The target was a cytochrome c oxidase subunit from Pentapetalae.

Target sequence: MAEIELKTAPADFRFPTTNQTRHCFTRYIEFHRCLAAKGEESVDCAKFAKYYRSLCPGEWVERWNEQRENGSFPGPL

Starting antibody Fv, numbered sequentially along each chain: VH: QVQLQQSGAELVKPGASVKISCKASGVTFTDYVYNWVKQRPGKGLEWIGQIFIKDDVINYNGKFKGKATLTADKSSSTAYMQLSSLSSEDSAVYFCAREDADLGPGNMAYWGQGTSVTVSS VL: DIQMTQTTSSLSASLGDRVTISCRASQDLKNYVNWYQQKPDGTVKLLIYYASKLASGVPSRFSGSGSGTDYSLTISNLEQEDIATYFCQQVYSATITFGGGTKLEIK

Predicted structure:
């Protein structure tokens, strides 16, 4: 298997090729699942937000936000 | 009170390696992202990479892949950067910087004092 | 990589002046821009994050603005302690890049 370093997000986050991609996608999902369970204004979900906010490129977050809004988000939400 | 204390200046020969330390105090070390930044004399800032121990994330600027290696030691609350195969282009000041959790990606809210590395024959 | 350009490398102004430092990106950053101050002794400080939000402890005479590809840092009522080099930074891409810096001197 060829070892590939990726510096940008892969096109399909369901199959991450880096630890950053995997953890960003997972932490983003955790946050939005937490909001769904506890309400959009819950402060209890803040810990999940801090993990993806500090590590995840703006490009990935903006793409995921758009995908959630239009129903095409590839993760389990 | 957050403080980042970096190791002292290094004078090294071409072809050698150097390892710079960045000791964090006042916070839980594993909860934060630590970045490394290069500044050559009279030049701007170049991002080298980042490390987040809690989730085993280490990211590099591709220009520094193979040049820089980021590690950390939880027990001493210290981040490390090793630079290998040194040449004159590696002569610079190197900073570590910790992100704040609430300010978005790559926010370098807390900076170490810098470590000068001079590569000379 | 996203290129960040600060076309003004050096700038002189008088105490009390209003100074604006510009930064242009090679693509839309959607406000994922931070600003830093590096004092002559080498110490670095975060001033602005997310294009316009003021970091904790930063005097209110500093402000950030812009959108898309064009961003600015403004210092109102310039003080002696503002002698420094100012850097913009994009955090939109996974590869973080900085502008080349603008050195501010007081005349």
């Amino acid at each position: 298997m060829a070892e590939i370093e990726l510096k940008t997000a892969p096109a399909d986050f369901r199959f991450p090729t880096t630890n950053q991609t995997r953890h960003c996608f997972t932490r983003y999902i955790e946050f939005h699942r937490c909001l769904a369970a506890k309400g959009e204004e819950s402060v209890d979900c803040a810990k999940f937000a801090k993990y993806y906010r500090s590590l995840c490129p703006g490009e990935w977050v903006e793409r995921w936000n758009e995908q959630r809004e239009n129903g095409s988000f590839p993760g389990p939400l | 009170q957050v403080q980042l204390q970096q190791s002292g200046a290094e004078l090294v020969k071409p072809g050698a390696s150097v390892k710079i330390s960045c000791k964090a105090s006042g916070v839980t070390f594993t909860d934060y992202v630590y970045n490394w930044v290069k500044q050559r004399p009279g030049k701007g800032l170049e991002w080298i990479g980042q490390i987040f121990i809690k989730d085993d994330v280490i990211n590099y600027n591709g220009k520094f892949k193979g040049k820089a290696t980021l590690t950390a030691d939880k027990s001493s609350s210290t981040a490390y950067m090793q630079l290998s195969s040194l040449s004159s282009e590696d002569s610079a000041v190197y900073f570590c910087a910790r992100e704040d959790a609430d300010l978005g990606p790559g926010n370098m809210a807390y900076w170490g004092q810098g470590t000068s590395v001079t590569v000379s024959s | 990589d996203i290129q960040m350009t600060q076309t003004t490398s050096s700038l002189s102004a008088s105490l009390g002046d209003r100074v604006t430092i510009s930064c242009r990106a090679s693509q839309d950053l959607k406000n994922y821009v931070n600003w830093y101050q590096q004092k002559p002794d080498g110490t670095v400080k975060l001033l602005i994050y997310y294009a316009s939000k003021l970091a904790s402890g930063v005097p209110s005479r500093f402000s950030g603005s812009g959108s898309g590809t064009d961003y600015s840092l403004t210092i109102s009522n310039l003080e002696q302690e503002d002698i420094a080099t100012y850097f913009c930074q994009q955090v939109y891409s996974a590869t973080i890049t900085f502008g080349g810096g603008t050195k501010l001197e007081i005349k």

All structures and binding outcomes described here were predicted computationally, and none was measured.

The first mutant changed heavy-chain D to S at position 55, in CDR-H2, where the aspartate lay against target H23 and formed a salt bridge with target R27. In the modelled complex, it bound less favorably than the starting design, which remained the reference. No reliable pose emerged, but serine lacks the charge to pair with arginine, a likely cause.

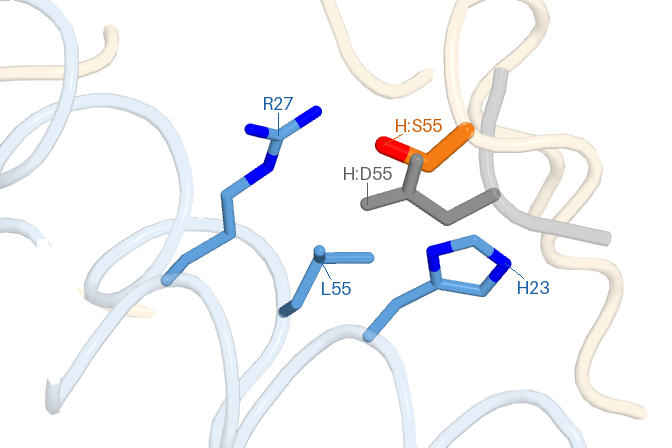
Heavy-chain D (gray) to S (orange) at position 55, with target H23, R27 and L55 (blue). These views use one predicted model apiece and draw its polar contacts as dashes; the text goes by what most predictions agree on, which may be fewer bonds.

Light-chain Y to K at position 92 replaced a CDR-L3 tyrosine that rested on target G58 and E59 and made backbone-to-backbone hydrogen bonds with both. Swapped into the reference, the substitution impaired predicted binding. Lysine kept only the E59 contacts. Light-chain Y32 lost target E62 and heavy-chain V33 lost target L55, although heavy-chain F52 gained target S54. The ring probably helped seat the light chain over target G58.

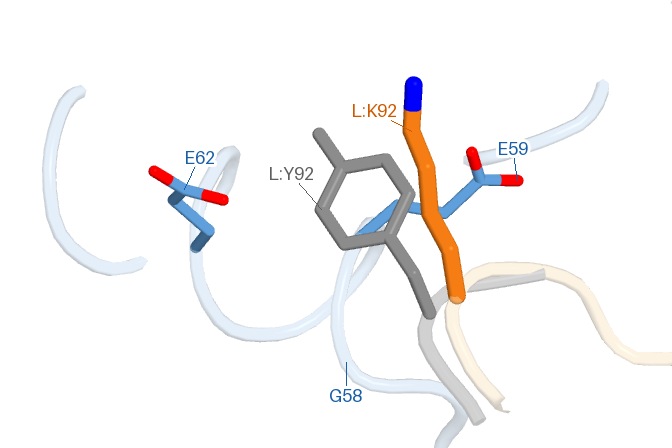
Light-chain Y to K at position 92, with target G58, E59 and E62.

Next door, light-chain S to P at position 93 altered a residue that only grazed target P57 and E59. With proline in place, the complex was predicted to be far less stable. Its geometry was uncertain, but proline may have distorted a loop that bound through its backbone.

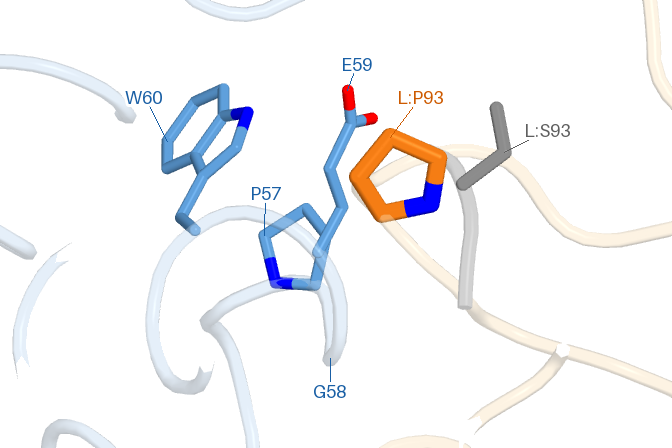
Light-chain S to P at position 93, overlaid on the reference pose, with target P57, G58, E59 and W60.

Heavy-chain V to T at position 33 changed a CDR-H1 side chain nestled against target S54 and L55. Provided threonine was present, the modelled hold on the target tightened greatly, and this mutant became the reference. Threonine hydrogen-bonded to the target S54 backbone. Heavy-chain F52 gained target S54, heavy-chain P105 shifted from target C56 to P57, and heavy-chain D56 lost a backbone hydrogen bond with target N19. The gain probably came from giving the target backbone a polar partner without adding bulk.

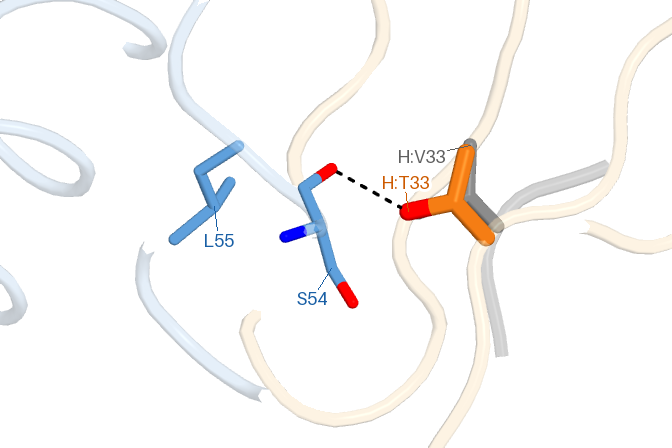
Heavy-chain V to T at position 33, with target S54 and L55.

The next mutant combined heavy-chain D to L at position 55, heavy-chain D to G at position 56 and light-chain S to T at position 93. Heavy-chain D55 now hydrogen-bonded to target H23 besides pairing with R27, while the other two brushed target N19 and P57, respectively. The reference was predicted to remain the better binder. Leucine lay against target H23 without either polar bond, and the other two stayed peripheral. Heavy-chain D31 gained a salt bridge with target K50 and heavy-chain K54 a hydrogen bond to target Y51, while light-chain A94 left target P57. Losing the charge at position 55 plausibly hurt, though this mutant did not isolate it.

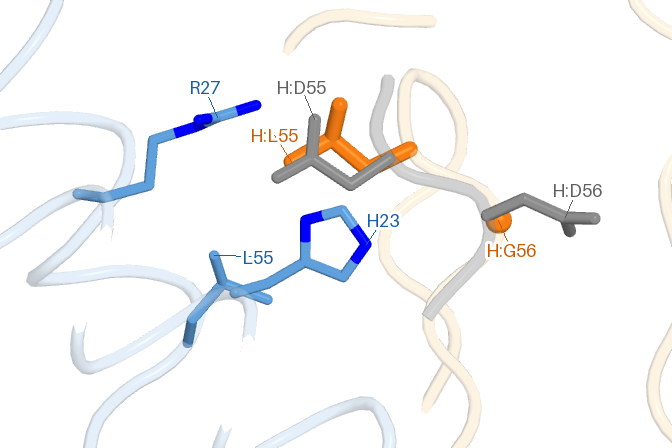
Heavy-chain D to L at position 55 and D to G at position 56, with target H23, R27 and L55.

Heavy-chain D to Q at position 56, V to L at position 57 and G to L at position 104 came together. The valine packed among target N19, Q20, H23 and L55, while the aspartate skimmed target N19 and the CDR-H3 glycine skimmed target R53. Taking these on brought a large predicted loss of binding. The antibody could not be placed with confidence, so crowding by either leucine was only a guess.

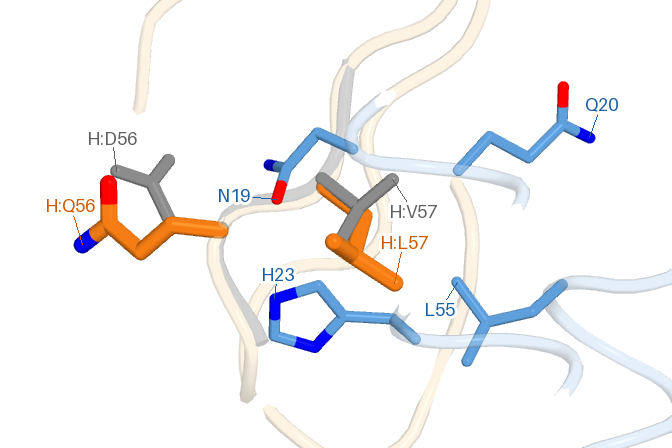
Heavy-chain V to L at position 57 and D to Q at position 56, overlaid on the reference pose, with target N19, Q20, H23 and L55.

Heavy-chain F to I at position 52 exchanged the CDR-H2 ring covering target Y51, S54 and L55. In the computed complex, this mutant bound far less favorably than the reference. It had no dependable pose; a smaller, branched side chain presumably could not cover the same patch.

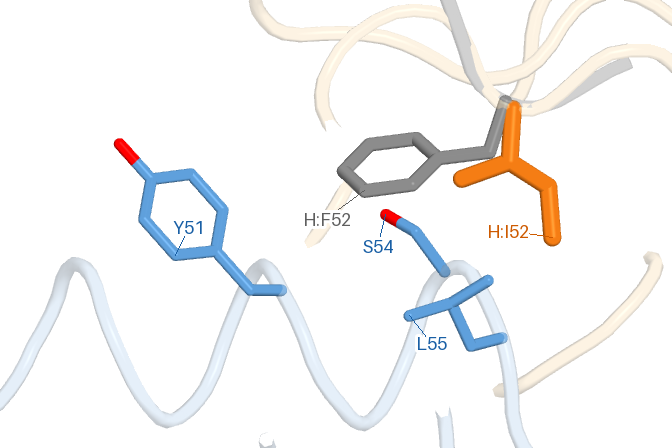
Heavy-chain F to I at position 52, overlaid on the reference pose, with target Y51, S54 and L55.

Another mutant joined heavy-chain A to D at position 101 and P to G at position 105, both in CDR-H3, with light-chain A to V at position 94. The first of these residues touched target K50, and the others target P57. Introduced into the reference, the set sharply impaired predicted binding. Yet aspartate kept target K50, both heavy-chain residues gained backbone hydrogen bonds with target R53, and valine reached target E5, P57 and W60. Heavy-chain D55 lost its hydrogen bond to target H23, and heavy-chain V57 lost target N19. These mixed changes did not explain so large a drop.

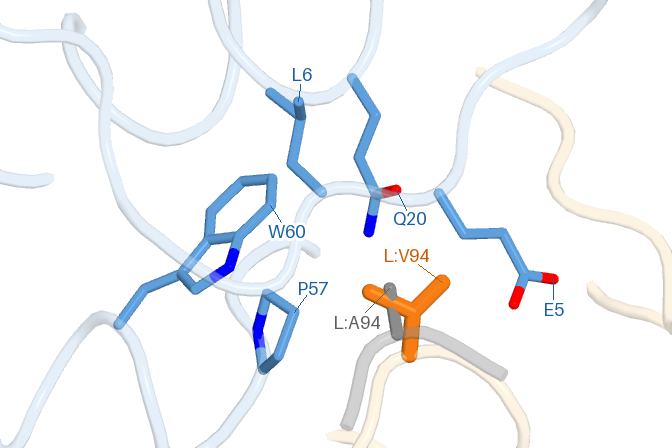
Light-chain A to V at position 94, with target E5, L6, Q20, P57 and W60.

Heavy-chain D to S at position 31 accompanied light-chain Y to V at position 32 and Y to L at position 50. Light-chain Y32, in CDR-L1, lay across target G58 and E62 and hydrogen-bonded to the latter; the other two were marginal. With these substitutions, the complex was expected to be much less stable. Valine retained only target G58, leucine made no lasting contact, serine stayed marginal, and heavy-chain P105 lost target P57. Releasing target E62 was a likely cause, though not separately tested.

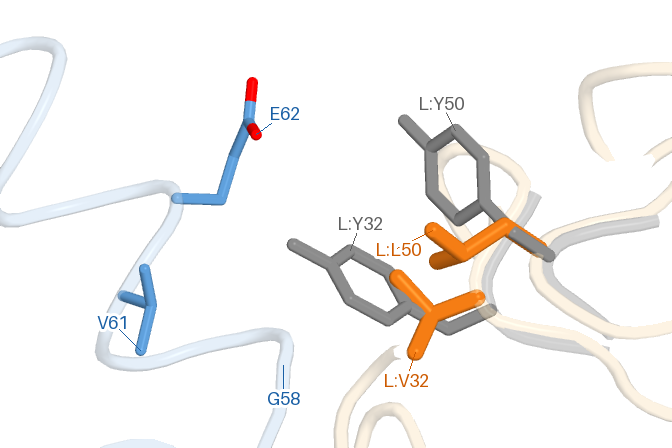
Light-chain Y to V at position 32 and Y to L at position 50, with target G58, V61 and E62.

Heavy-chain T to M at position 33 revisited the residue bonded to the target S54 backbone. With methionine present, the predicted hold loosened. It packed against target L55 without that bond. Heavy-chain D55 switched to a backbone hydrogen bond with target H23, and heavy-chain D56 regained one with target N19. Like valine, methionine lacks the hydroxyl that this site appeared to reward.

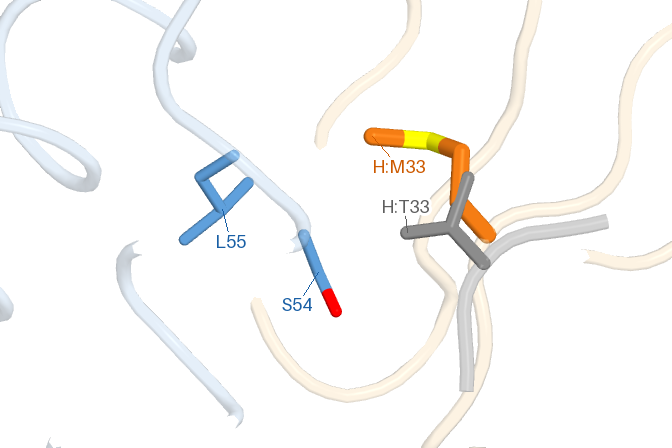
Heavy-chain T to M at position 33, with target S54 and L55.

Heavy-chain F to W at position 52 enlarged the ring over target Y51, S54 and L55. Once it was made, the reference was by far the better predicted binder. Tryptophan touched the same residues, while heavy-chain D55 lost its hydrogen bond to target H23. Extra bulk may have displaced the loop, but the contacts hardly explained the size of the loss.

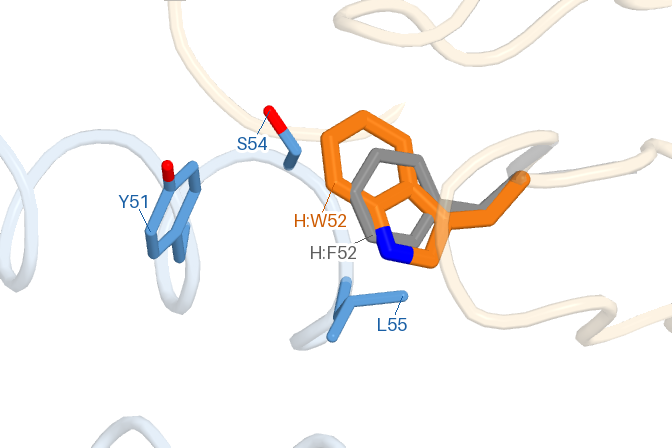
Heavy-chain F to W at position 52, with the reference overlaid on the mutant pose beside target Y51, S54 and L55.

Heavy-chain D to Q at position 55 put an amide in place of the acid bonded to target H23 and R27. The computed result was a large loss of binding. No trustworthy pose was found, but another neutral replacement faring poorly suggested that the salt bridge mattered.

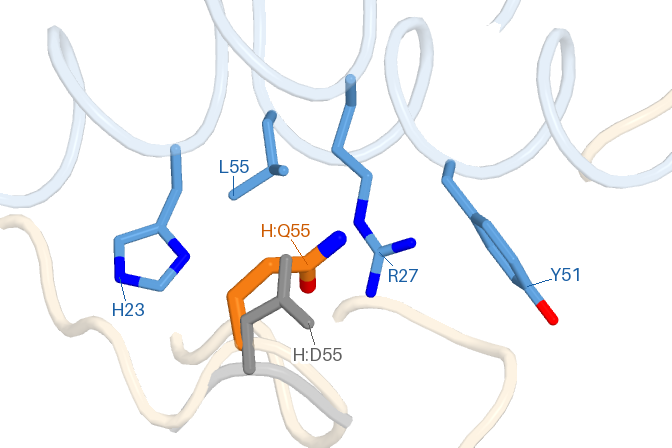
Heavy-chain D to Q at position 55, overlaid on the reference pose, with target H23, R27, Y51 and L55.

Heavy-chain E to Q at position 99 was combined with light-chain V to T at position 91 and Y to F at position 92. The CDR-H3 glutamate lightly touched target R53 and S54; both light-chain residues bonded to the target G58 backbone, and the tyrosine also to that of E59. In the modelled complex, this mutant bound more favorably and became the reference. Glutamine hydrogen-bonded to the target R53 backbone, and the light-chain contacts persisted. An amide can donate to a backbone carbonyl where a carboxylate cannot, a plausible but unisolated source of the gain.

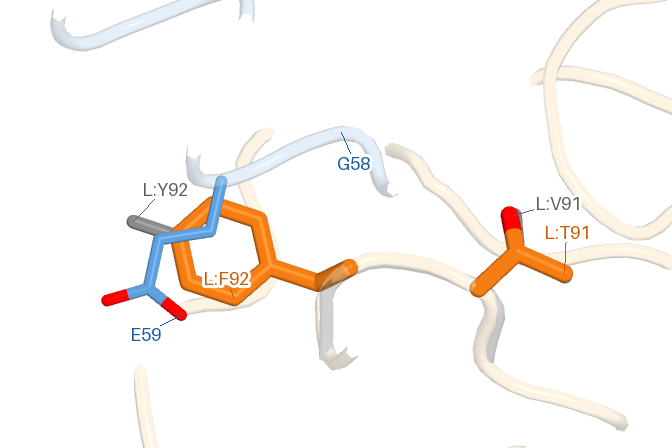
Light-chain Y to F at position 92 and V to T at position 91, with target G58 and E59.

Heavy-chain P to V at position 105 replaced the proline resting on target P57. Swapped into the reference, it boosted predicted binding and was carried forward. Valine contacted target R53, C56 and P57, suggesting that its branched, nonpolar side chain covered this surface more fully.

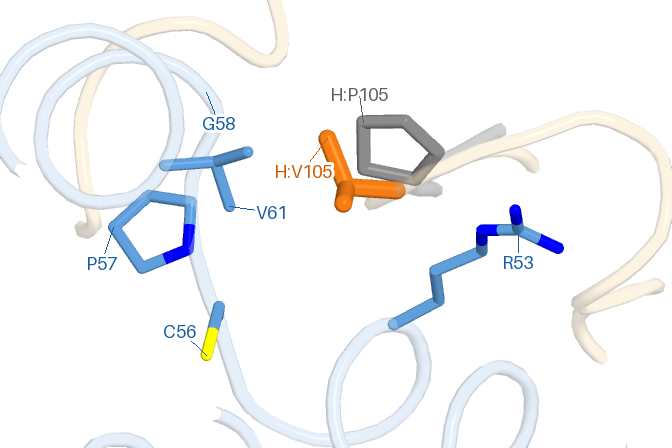
Heavy-chain P to V at position 105, with target R53, C56, P57, G58 and V61.

Heavy-chain Q to D at position 99 changed the partner of the target R53 backbone. With aspartate there, the complex was predicted to be less stable. The new residue made no steady contact, probably because it was shorter and, like glutamate, could not donate the hydrogen bond.

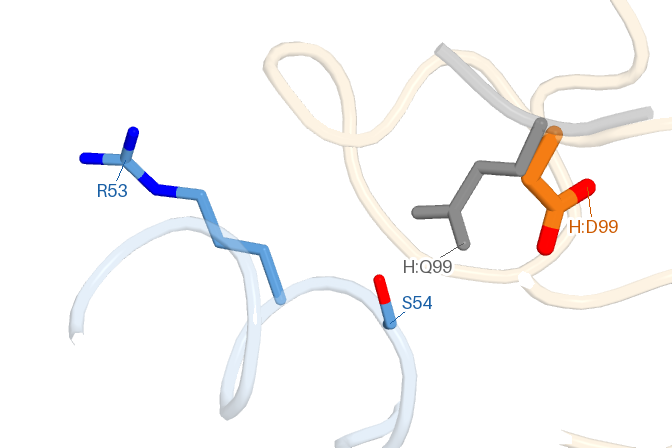
Heavy-chain Q to D at position 99, with target R53 and S54.

Light-chain F to Y at position 92 returned a hydroxyl to the ring on target G58 and E59. With tyrosine present, the predicted hold was about the same, and the reference kept phenylalanine. Packing and backbone bonds were unchanged, so the hydroxyl seemed dispensable, and the earlier combined gain probably arose at heavy-chain position 99, light-chain position 91 or both.

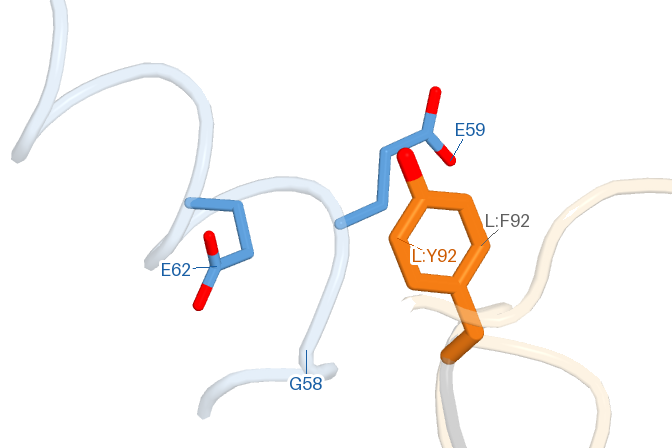
Light-chain F to Y at position 92, with target G58, E59 and E62.

The best design carried heavy-chain T33, Q99 and V105 with light-chain T91 and F92. It had a confidently modelled interface and was predicted to bind far better than the start.

Final sequence: VH: QVQLQQSGAELVKPGASVKISCKASGVTFTDYTYNWVKQRPGKGLEWIGQIFIKDDVINYNGKFKGKATLTADKSSSTAYMQLSSLSSEDSAVYFCARQDADLGVGNMAYWGQGTSVTVSS VL: DIQMTQTTSSLSASLGDRVTISCRASQDLKNYVNWYQQKPDGTVKLLIYYASKLASGVPSRFSGSGSGTDYSLTISNLEQEDIATYFCQQTFSATITFGGGTKLEIK

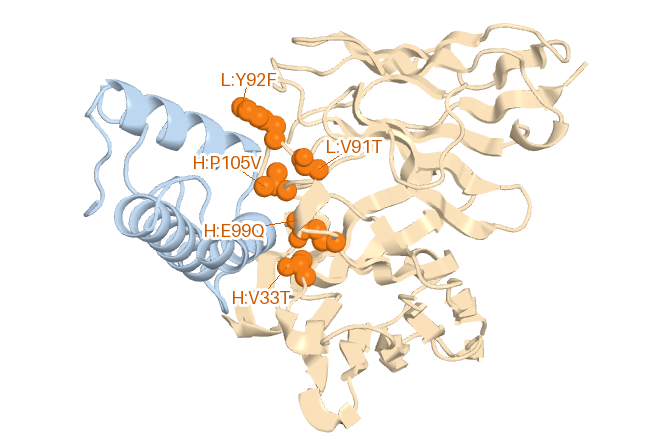
The final complex, with the target pale blue, the antibody pale orange and the side chains that differ from the start as orange spheres.

Overall, the predictions favored hydrogen-bond donors facing the backbone of target S54 and R53, supplied by heavy-chain T33 and Q99, and compact nonpolar packing near target P57 from heavy-chain V105. In CDR-H2, they favored aspartate at position 55 against target H23 and R27, and phenylalanine at position 52 over target Y51, S54 and L55, with heavy-chain V57 and N59 retained beside target Q20. On the light chain, either phenylalanine or tyrosine suited position 92, where the loop bonded to the backbone of target G58 and E59, and Y32 appeared worth keeping for its contact with target E62.

The predictions disfavored neutralizing heavy-chain D55, shrinking or enlarging heavy-chain F52, and placing a nonpolar residue at heavy-chain position 33 or an acid at 99. They also disfavored lysine at light-chain position 92 and proline at 93. Additional contacts alone did not guarantee better predicted binding.